# Reshaping a minibinder against a Segatella copri nuclease domain

Our target is a PD(D/E)XK endonuclease domain-containing protein from Segatella copri, possibly just one domain of it. The site is a helical surface bordered by strands and loops, and our 69-residue minibinder meets it mainly with its second and third helices.

The target sequence: MKKLANIDIGLCGEYYVCAQMHLKGWTASMTLKNYPGIDILGYNPTENKRTEIQVKTGQNKYTVLTGLNTDNFNKSIGSITQPYVFVHLLDDDNIECYILTSADFVSLSKSVYSKMSTVTQGKTAPIKFKWSDLQQYKNKWNNLW

The starting binder: MTEEEKREARKAMLELAAAIRRYRAKGEPDNDERIRLMEKILKELKRHPGNPKVLRFLRLAARILLKVS

Backbone model:
């Protein structure tokens, strides 16, 4: 049995987002595991702005998981206050980032939820975004503040 | 994993190690979080996670950090 831990794709997405933030003038650090709902803390000294970010990484060609489920959606959606960065690990060394304000994330999540059947809404099902629905947020790093 | 992928990972590790040394030699506190991130990525690259997509992701993150002036 191997003792070495394999780093998962989600953690790599957090590393990548931190790297991009540093390149864009932020100081960014990953949170400790006891900081639920927030993966990265950032400070932009030029803008004197702070941000607390959730990162969601996906390799699936069409969709990405939001971390929300149908069975407690109305409660869960009301607690979202942070911006989200969605990271798409594409084939052939392409990585795309989509940056949503908390309001954009909430609005898109409600739109997806409302289109589900009432039967699905009454069960536990993951809420996913289509990458095609995220295109307007591509590289919108100013959405972090 | 191909030989090219291994070569690129080794190159990223060497460049990160050199950058970490340079930033530490400057002694500027503003670089501390960047150095910490470089060290985390270097550590994971050295451990060789055995997943080519993970190594590629880490290598690309390293290249972004190396562009920071």
């Amino acid at each position: 049995m191997k003792k070495l831990a394999n780093i998962d794709i989600g953690l790599c997405g957090e590393y990548y987002v931190c790297a991009q933030m540093h390149l864009k003038g932020w100081t960014a650090s990953m949170t400790l595991k006891n900081y639920p709902g927030i993966d990265i803390l950032g400070y932009n000294p030029t803008e004197n702005k702070r941000t607390e970010i959730q990162v969601k990484t996906g390799q699936n060609k069409y969709t990405v998981l939001t971390g929300l489920n149908t069975d407690n959606f109305n409660k869960s959606i009301g607690s979202i206050t942070q911006p989200y960065v969605f990271v798409h690990l594409l084939d052939d060394d392409n990585i795309e980032c989509y940056i949503l304000t908390s309001a954009d994330f909430v609005s898109l999540s409600k739109s997806v939820y409302s289109k589900m059947s009432t039967v699905t809404q009454g069960k536990t099902a993951p809420i996913k975004f289509k990458w095609s629905d995220l295109q307007q947020y591509k590289n919108k790093w100013n959405n972090l503040w | 994993m191909t030989e090219e992928e291994k070569r690129e990972a080794r190159k990223a590790m060497l460049e990160l190690a050199a950058a970490i040394r340079r930033y530490r030699a400057k002694g500027e506190p503003d670089n501390d979080e960047r150095i910490r991130l470089m060290e985390k990525i270097l550590k994971e690259l050295k451990r060789h996670p055995g997943n080519p997509k993970v190594l590629r992701f880490l290598r690309l993150a390293a290249r972004i950090l190396l562009k920071v002036s």

Every structure and outcome here is computed, not measured. Each candidate makes substitutions in the binder, building on the best design so far.

## 1. R47F/I64H

R47 has no steady partner, while I64 rests on target Y16, A19, Q20 and L23. When R47F/I64H is introduced, the predicted complex is much weaker. No reliable pose emerges. Polar histidine may suit this largely nonpolar patch poorly, though either substitution could be responsible.

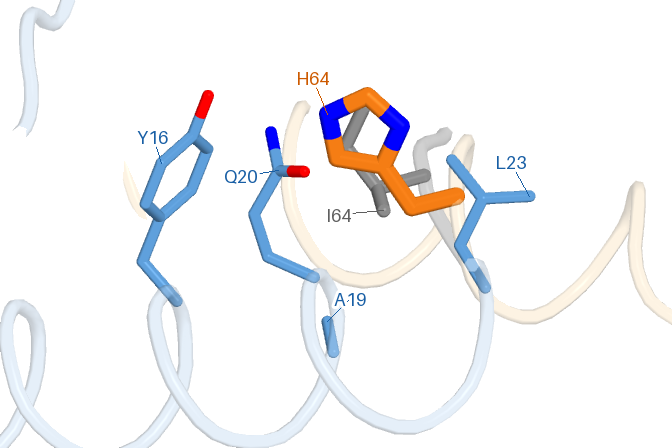
I64H beside target Y16, A19, Q20 and L23, with the old side chain gray, the new one orange and target residues blue. Each close-up shows one of several predicted models, with close polar atoms joined by dashes; a bond that most other predictions lack is treated as absent in the text.

## 2. L37Q/P49M

L37, in helix 2, lies against target Y15, C18 and A19; P49 sits in a loop without lasting contact. The mutant is expected to bind far less avidly than the best design so far. Its placement is uncertain, perhaps because glutamine brings an amide onto a hydrophobic surface.

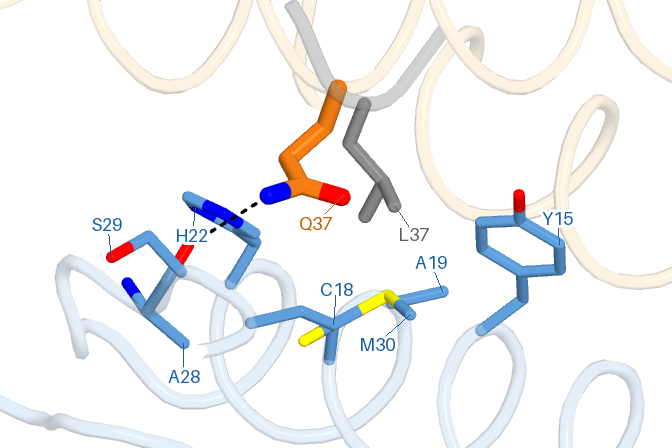
L37Q near target Y15, C18 and A19.

## 3. R56A/V68I

R56 forms a salt bridge with target D93 and a hydrogen bond to the target's L90 backbone. V68 touches target H22 and L23. The computed outcome is a far looser binder, with no dependable pose. Alanine can make neither polar interaction, a plausible cost, although the larger isoleucine could also contribute.

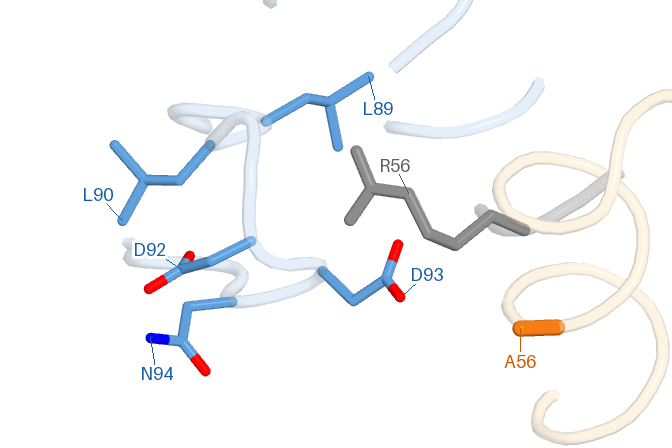
R56A near target L90 and D93.

## 4. H48Y/I64V

Loop residue H48 has no regular partner, and I64 covers target Y16, A19, Q20 and L23. When H48Y/I64V is introduced, the predicted complex is tighter, so we carry both forward.

V64 keeps the same neighbors, Y48 makes no steady contact, and binder R56 loses its salt bridge. The smaller valine may fit more comfortably, but the contacts alone don't explain the gain.

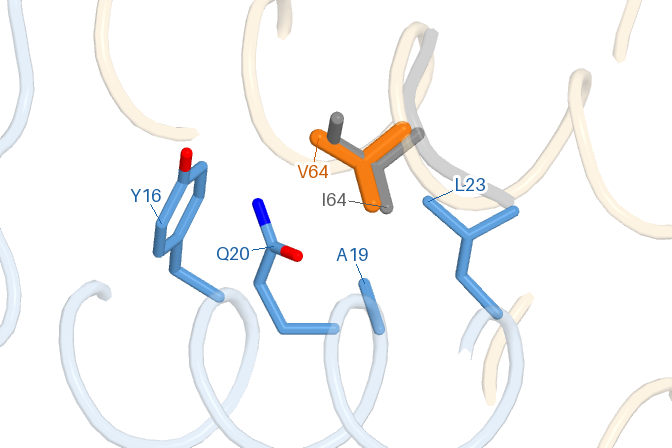
I64V near target Y16, A19, Q20 and L23.

## 5. R47E/F57R

R47 now hydrogen-bonds to the backbone of target A5. Binder F57 fills a pocket lined by target I9, C12, G13, Y16, T57, V87, L89 and I95. This mutant is expected to bind much less avidly, and it finds no convincing pose. Burying arginine's charge there is probably costly, and glutamate cannot donate R47's hydrogen bond.

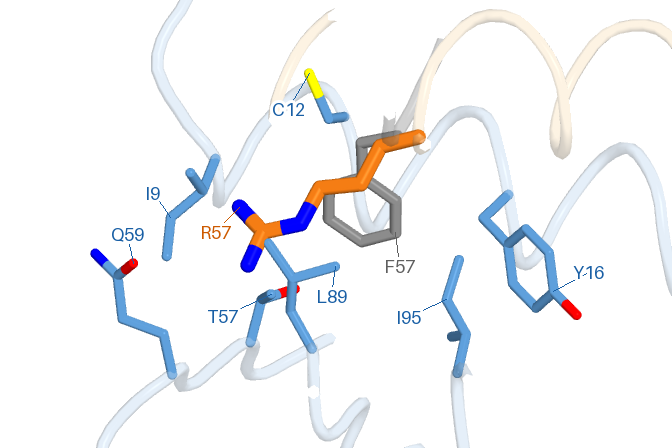
F57R near target I9, C12, Y16, L89 and I95.

## 6. E33P/R47E

E33, in helix 2, leans on target S29, and R47 bonds to the target's A5 backbone. The prediction is a binder far looser than the best design so far.

P33 only grazes target H22, A28 and S29, and E47 has no stable partner, although binder R34 gains contact with target H22. Proline may disturb the helix, and the lost hydrogen bond may add to the cost.

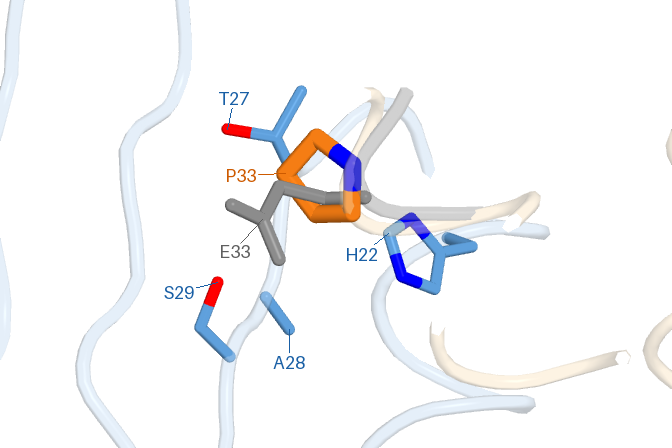
E33P near target H22, T27, A28 and S29.

## 7. P49Y/N51I

Neither loop residue touches the target consistently. When P49Y/N51I is introduced, the predicted complex is about as tight as before, and we keep neither substitution.

Y49 remains unengaged, and I51 just brushes target A5. Binder R56 regains its salt bridge and A61 meets target Y15, while binder L37, E44 and R47 lose contacts. These shifts may cancel out.

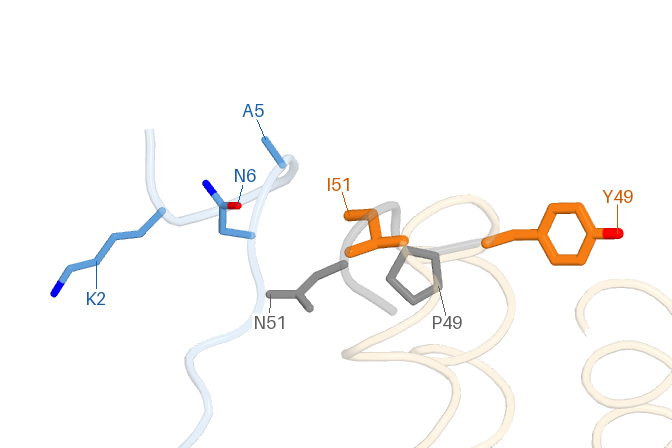
N51I and P49Y with target K2, A5 and N6.

## 8. R59Y/L65I

In helix 3, R59 pairs with target D93, and L65 sits against target A19 and H22. The mutant is expected to bind far less avidly, and its pose is unresolved. Tyrosine gives up the charge pairing, while isoleucine branches closer to the backbone than leucine; either could matter.

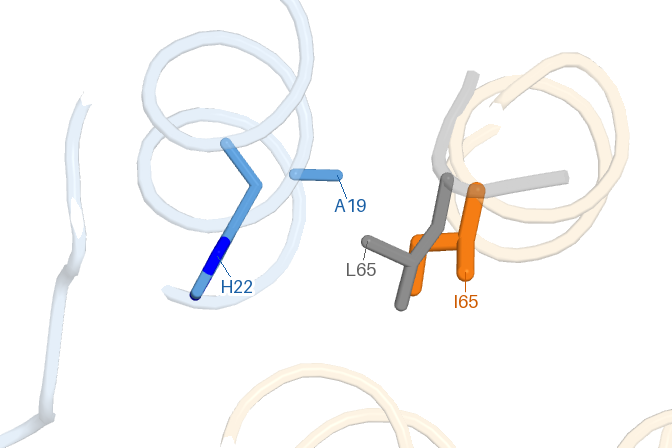
L65I near target A19 and H22.

## 9. R34K/L60A

R34 makes only glancing contact with target H22, and L60 lies on target D93 and I95. The computed outcome is a tighter binder, which becomes the best design so far.

K34 settles against target H22, and A60 touches target Y16. Binder A61 reaches target Y15 and R56 recovers its salt bridge, though binder R47 and R56 lose hydrogen bonds to the target backbone. Alanine may let helix 3 seat better, but lysine could share the credit.

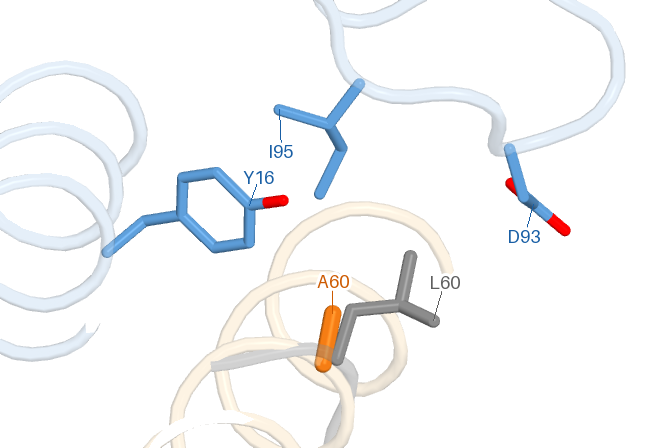
L60A near target Y16, D93 and I95.

## 10. R47E/F57R

We meet this pair on a new background, where R47 has no steady partner and F57 still occupies its pocket. When R47E/F57R is introduced, the predicted complex is again much weaker, without a trustworthy pose. With no R47 bond to lose, suspicion falls more heavily on the buried arginine.

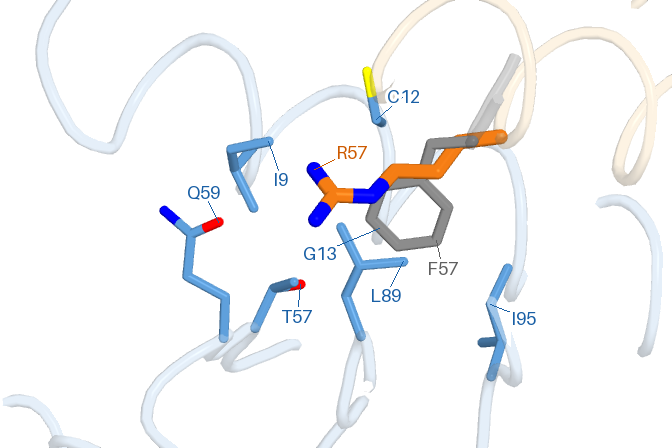
F57R near target C12, G13, L89 and I95.

## 11. L37M/K53F

L37 contacts target Y15, C18 and A19. K53 hydrogen-bonds to target Q59 and lies along target L89. The mutant is expected to bind far less avidly, with no well-defined placement. Methionine preserves hydrophobicity but changes shape, and a rigid phenyl ring may fit poorly at the pocket's rim.

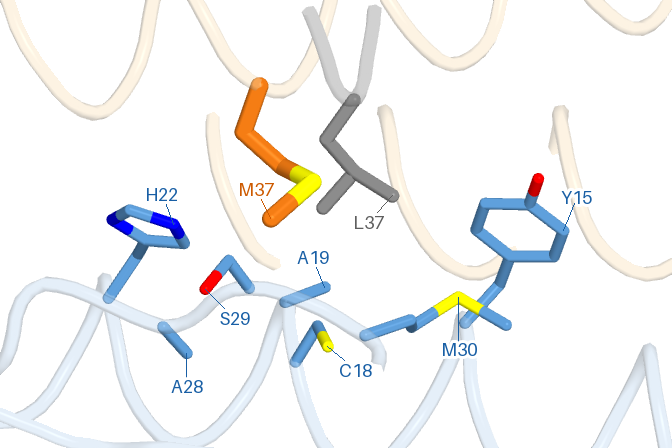
L37M near target Y15, C18 and A19.

## 12. E44Y/K53N

E44 rests on target Y15, while K53 reaches target Q59 and L89. The prediction is a much looser binder whose pose is uncertain. Asparagine may be too short to lie along the target's leucine, or tyrosine may crowd helix 2 against the target.

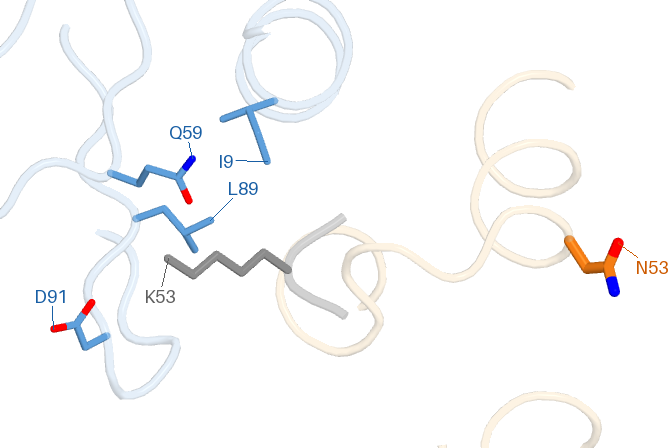
K53N near target I9, Q59 and L89.

## 13. K53Y/V54L

K53 engages target Q59 and L89, and its neighbor V54 touches target C12. When K53Y/V54L is introduced, the predicted complex is much weaker.

Y53 holds no lasting contact. L54 reaches target D8 as well as C12, and binder Y48 meets target L4, but these additions apparently cannot compensate. Position 53 may need a more flexible side chain.

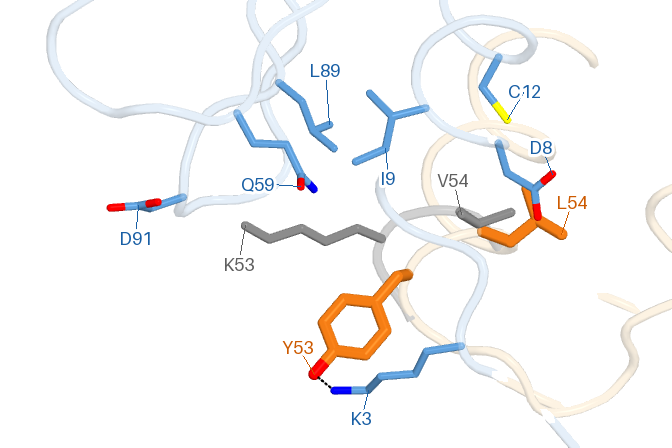
K53Y and V54L near target D8, C12, Q59 and L89.

## 14. E33K/I41E

E33 lies against target T27 and S29, and I41 against target Y15. This mutant is expected to bind far less avidly, and no clear pose appears. A carboxylate is probably a poor replacement for isoleucine against an aromatic ring, though the charge reversal at 33 may also hurt.

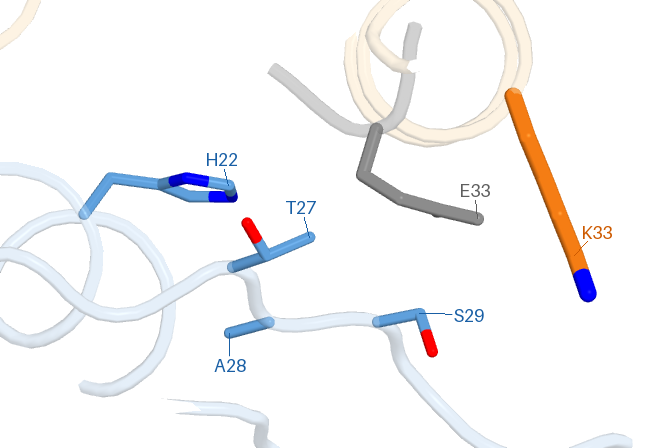
E33K near target T27 and S29.

## 15. P49S/F57N

P49 has no steady contact, whereas F57 sits deep among target residues including C12, G13, Y16, L89 and I95. The computed outcome is a looser binder.

S49 stays unengaged, and N57 retains only target C12 and L89. Binder K53 loses its hydrogen bond, and V54 leaves target C12. A small polar amide probably fills this hydrophobic pocket poorly.

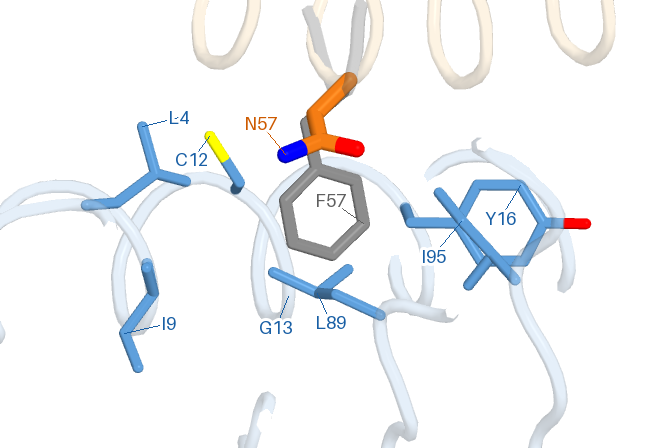
F57N near target C12, G13, Y16, L89 and I95.

## 16. F57Y/V64F

F57 occupies the pocket, and V64 covers target Y16, A19, Q20 and L23. When F57Y/V64F is introduced, the predicted complex is much weaker and has no credible pose. Both substitutions add bulk, and tyrosine also brings a hydroxyl, so crowding or buried polarity could explain it.

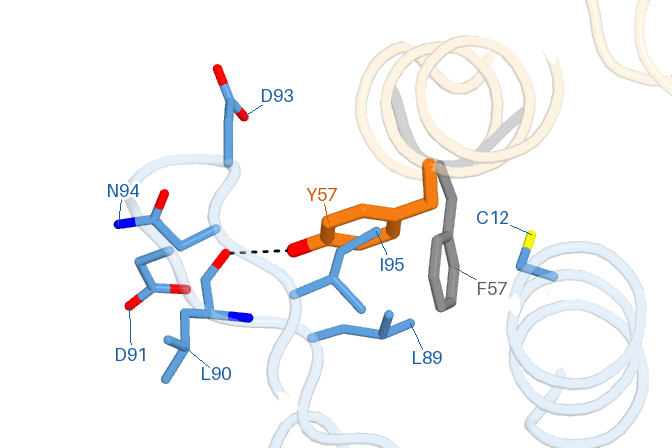
F57Y near target C12, L89 and I95.

## 17. K53Q/F57L

K53 bonds to target Q59 and touches target L89, with F57 in the adjoining pocket. The mutant is expected to bind more avidly than the best design so far, and we keep both substitutions.

Q53 gives up the hydrogen bond and lies on target I9 and L89. L57 contacts target C12, G13, Y16 and L89. Binder R56 trades its salt bridge for hydrogen bonds to the target's L90 and D93 backbone, while binder A61 and V64 lose contact with target Y15 and Y16, respectively. Leucine may let the helix settle while keeping the pocket nonpolar, though we cannot separate its effect from glutamine's.

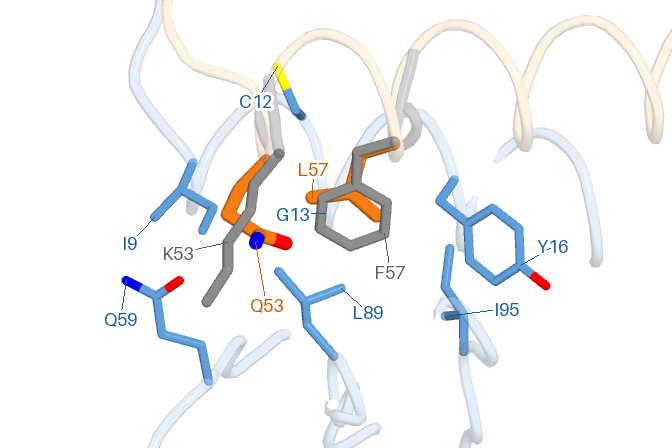
F57L and K53Q near target I9, C12, Y16, Q59 and L89.

## What this target wants

The best design overall carries R34K/H48Y/K53Q/F57L/L60A/I64V. It is predicted to bind far better than the start, with a confidently modelled interface.

Its sequence: MTEEEKREARKAMLELAAAIRRYRAKGEPDNDEKIRLMEKILKELKRYPGNPQVLRLLRAAARVLLKVS

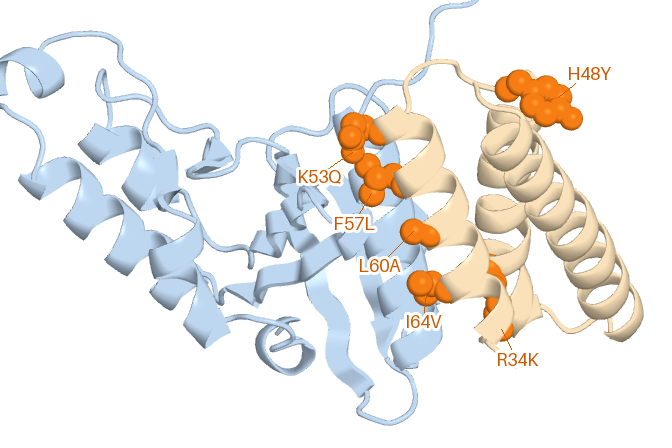
The final complex, with the target pale blue, the binder pale orange and the changed side chains as orange spheres.

The predictions favor a modestly sized, nonpolar face on helix 3: leucine at binder position 57 in the pocket by target C12 and Y16, alanine at 60, and valine at 64 by target A19 and L23. Binder V54, L58, A61, L65 and V68 extend that face. From helix 2, hydrophobic L37 and I41 cover target Y15.

At the edges, the models favor long, flexible polar side chains: lysine at binder position 34, glutamine at 53, and arginine at 56 to reach the target backbone.

They disfavor polar or charged residues at binder positions 37, 41 and 57, rings at 53 and 64, and proline at 33. Because the substitutions all come in pairs, these single-position preferences remain inferences.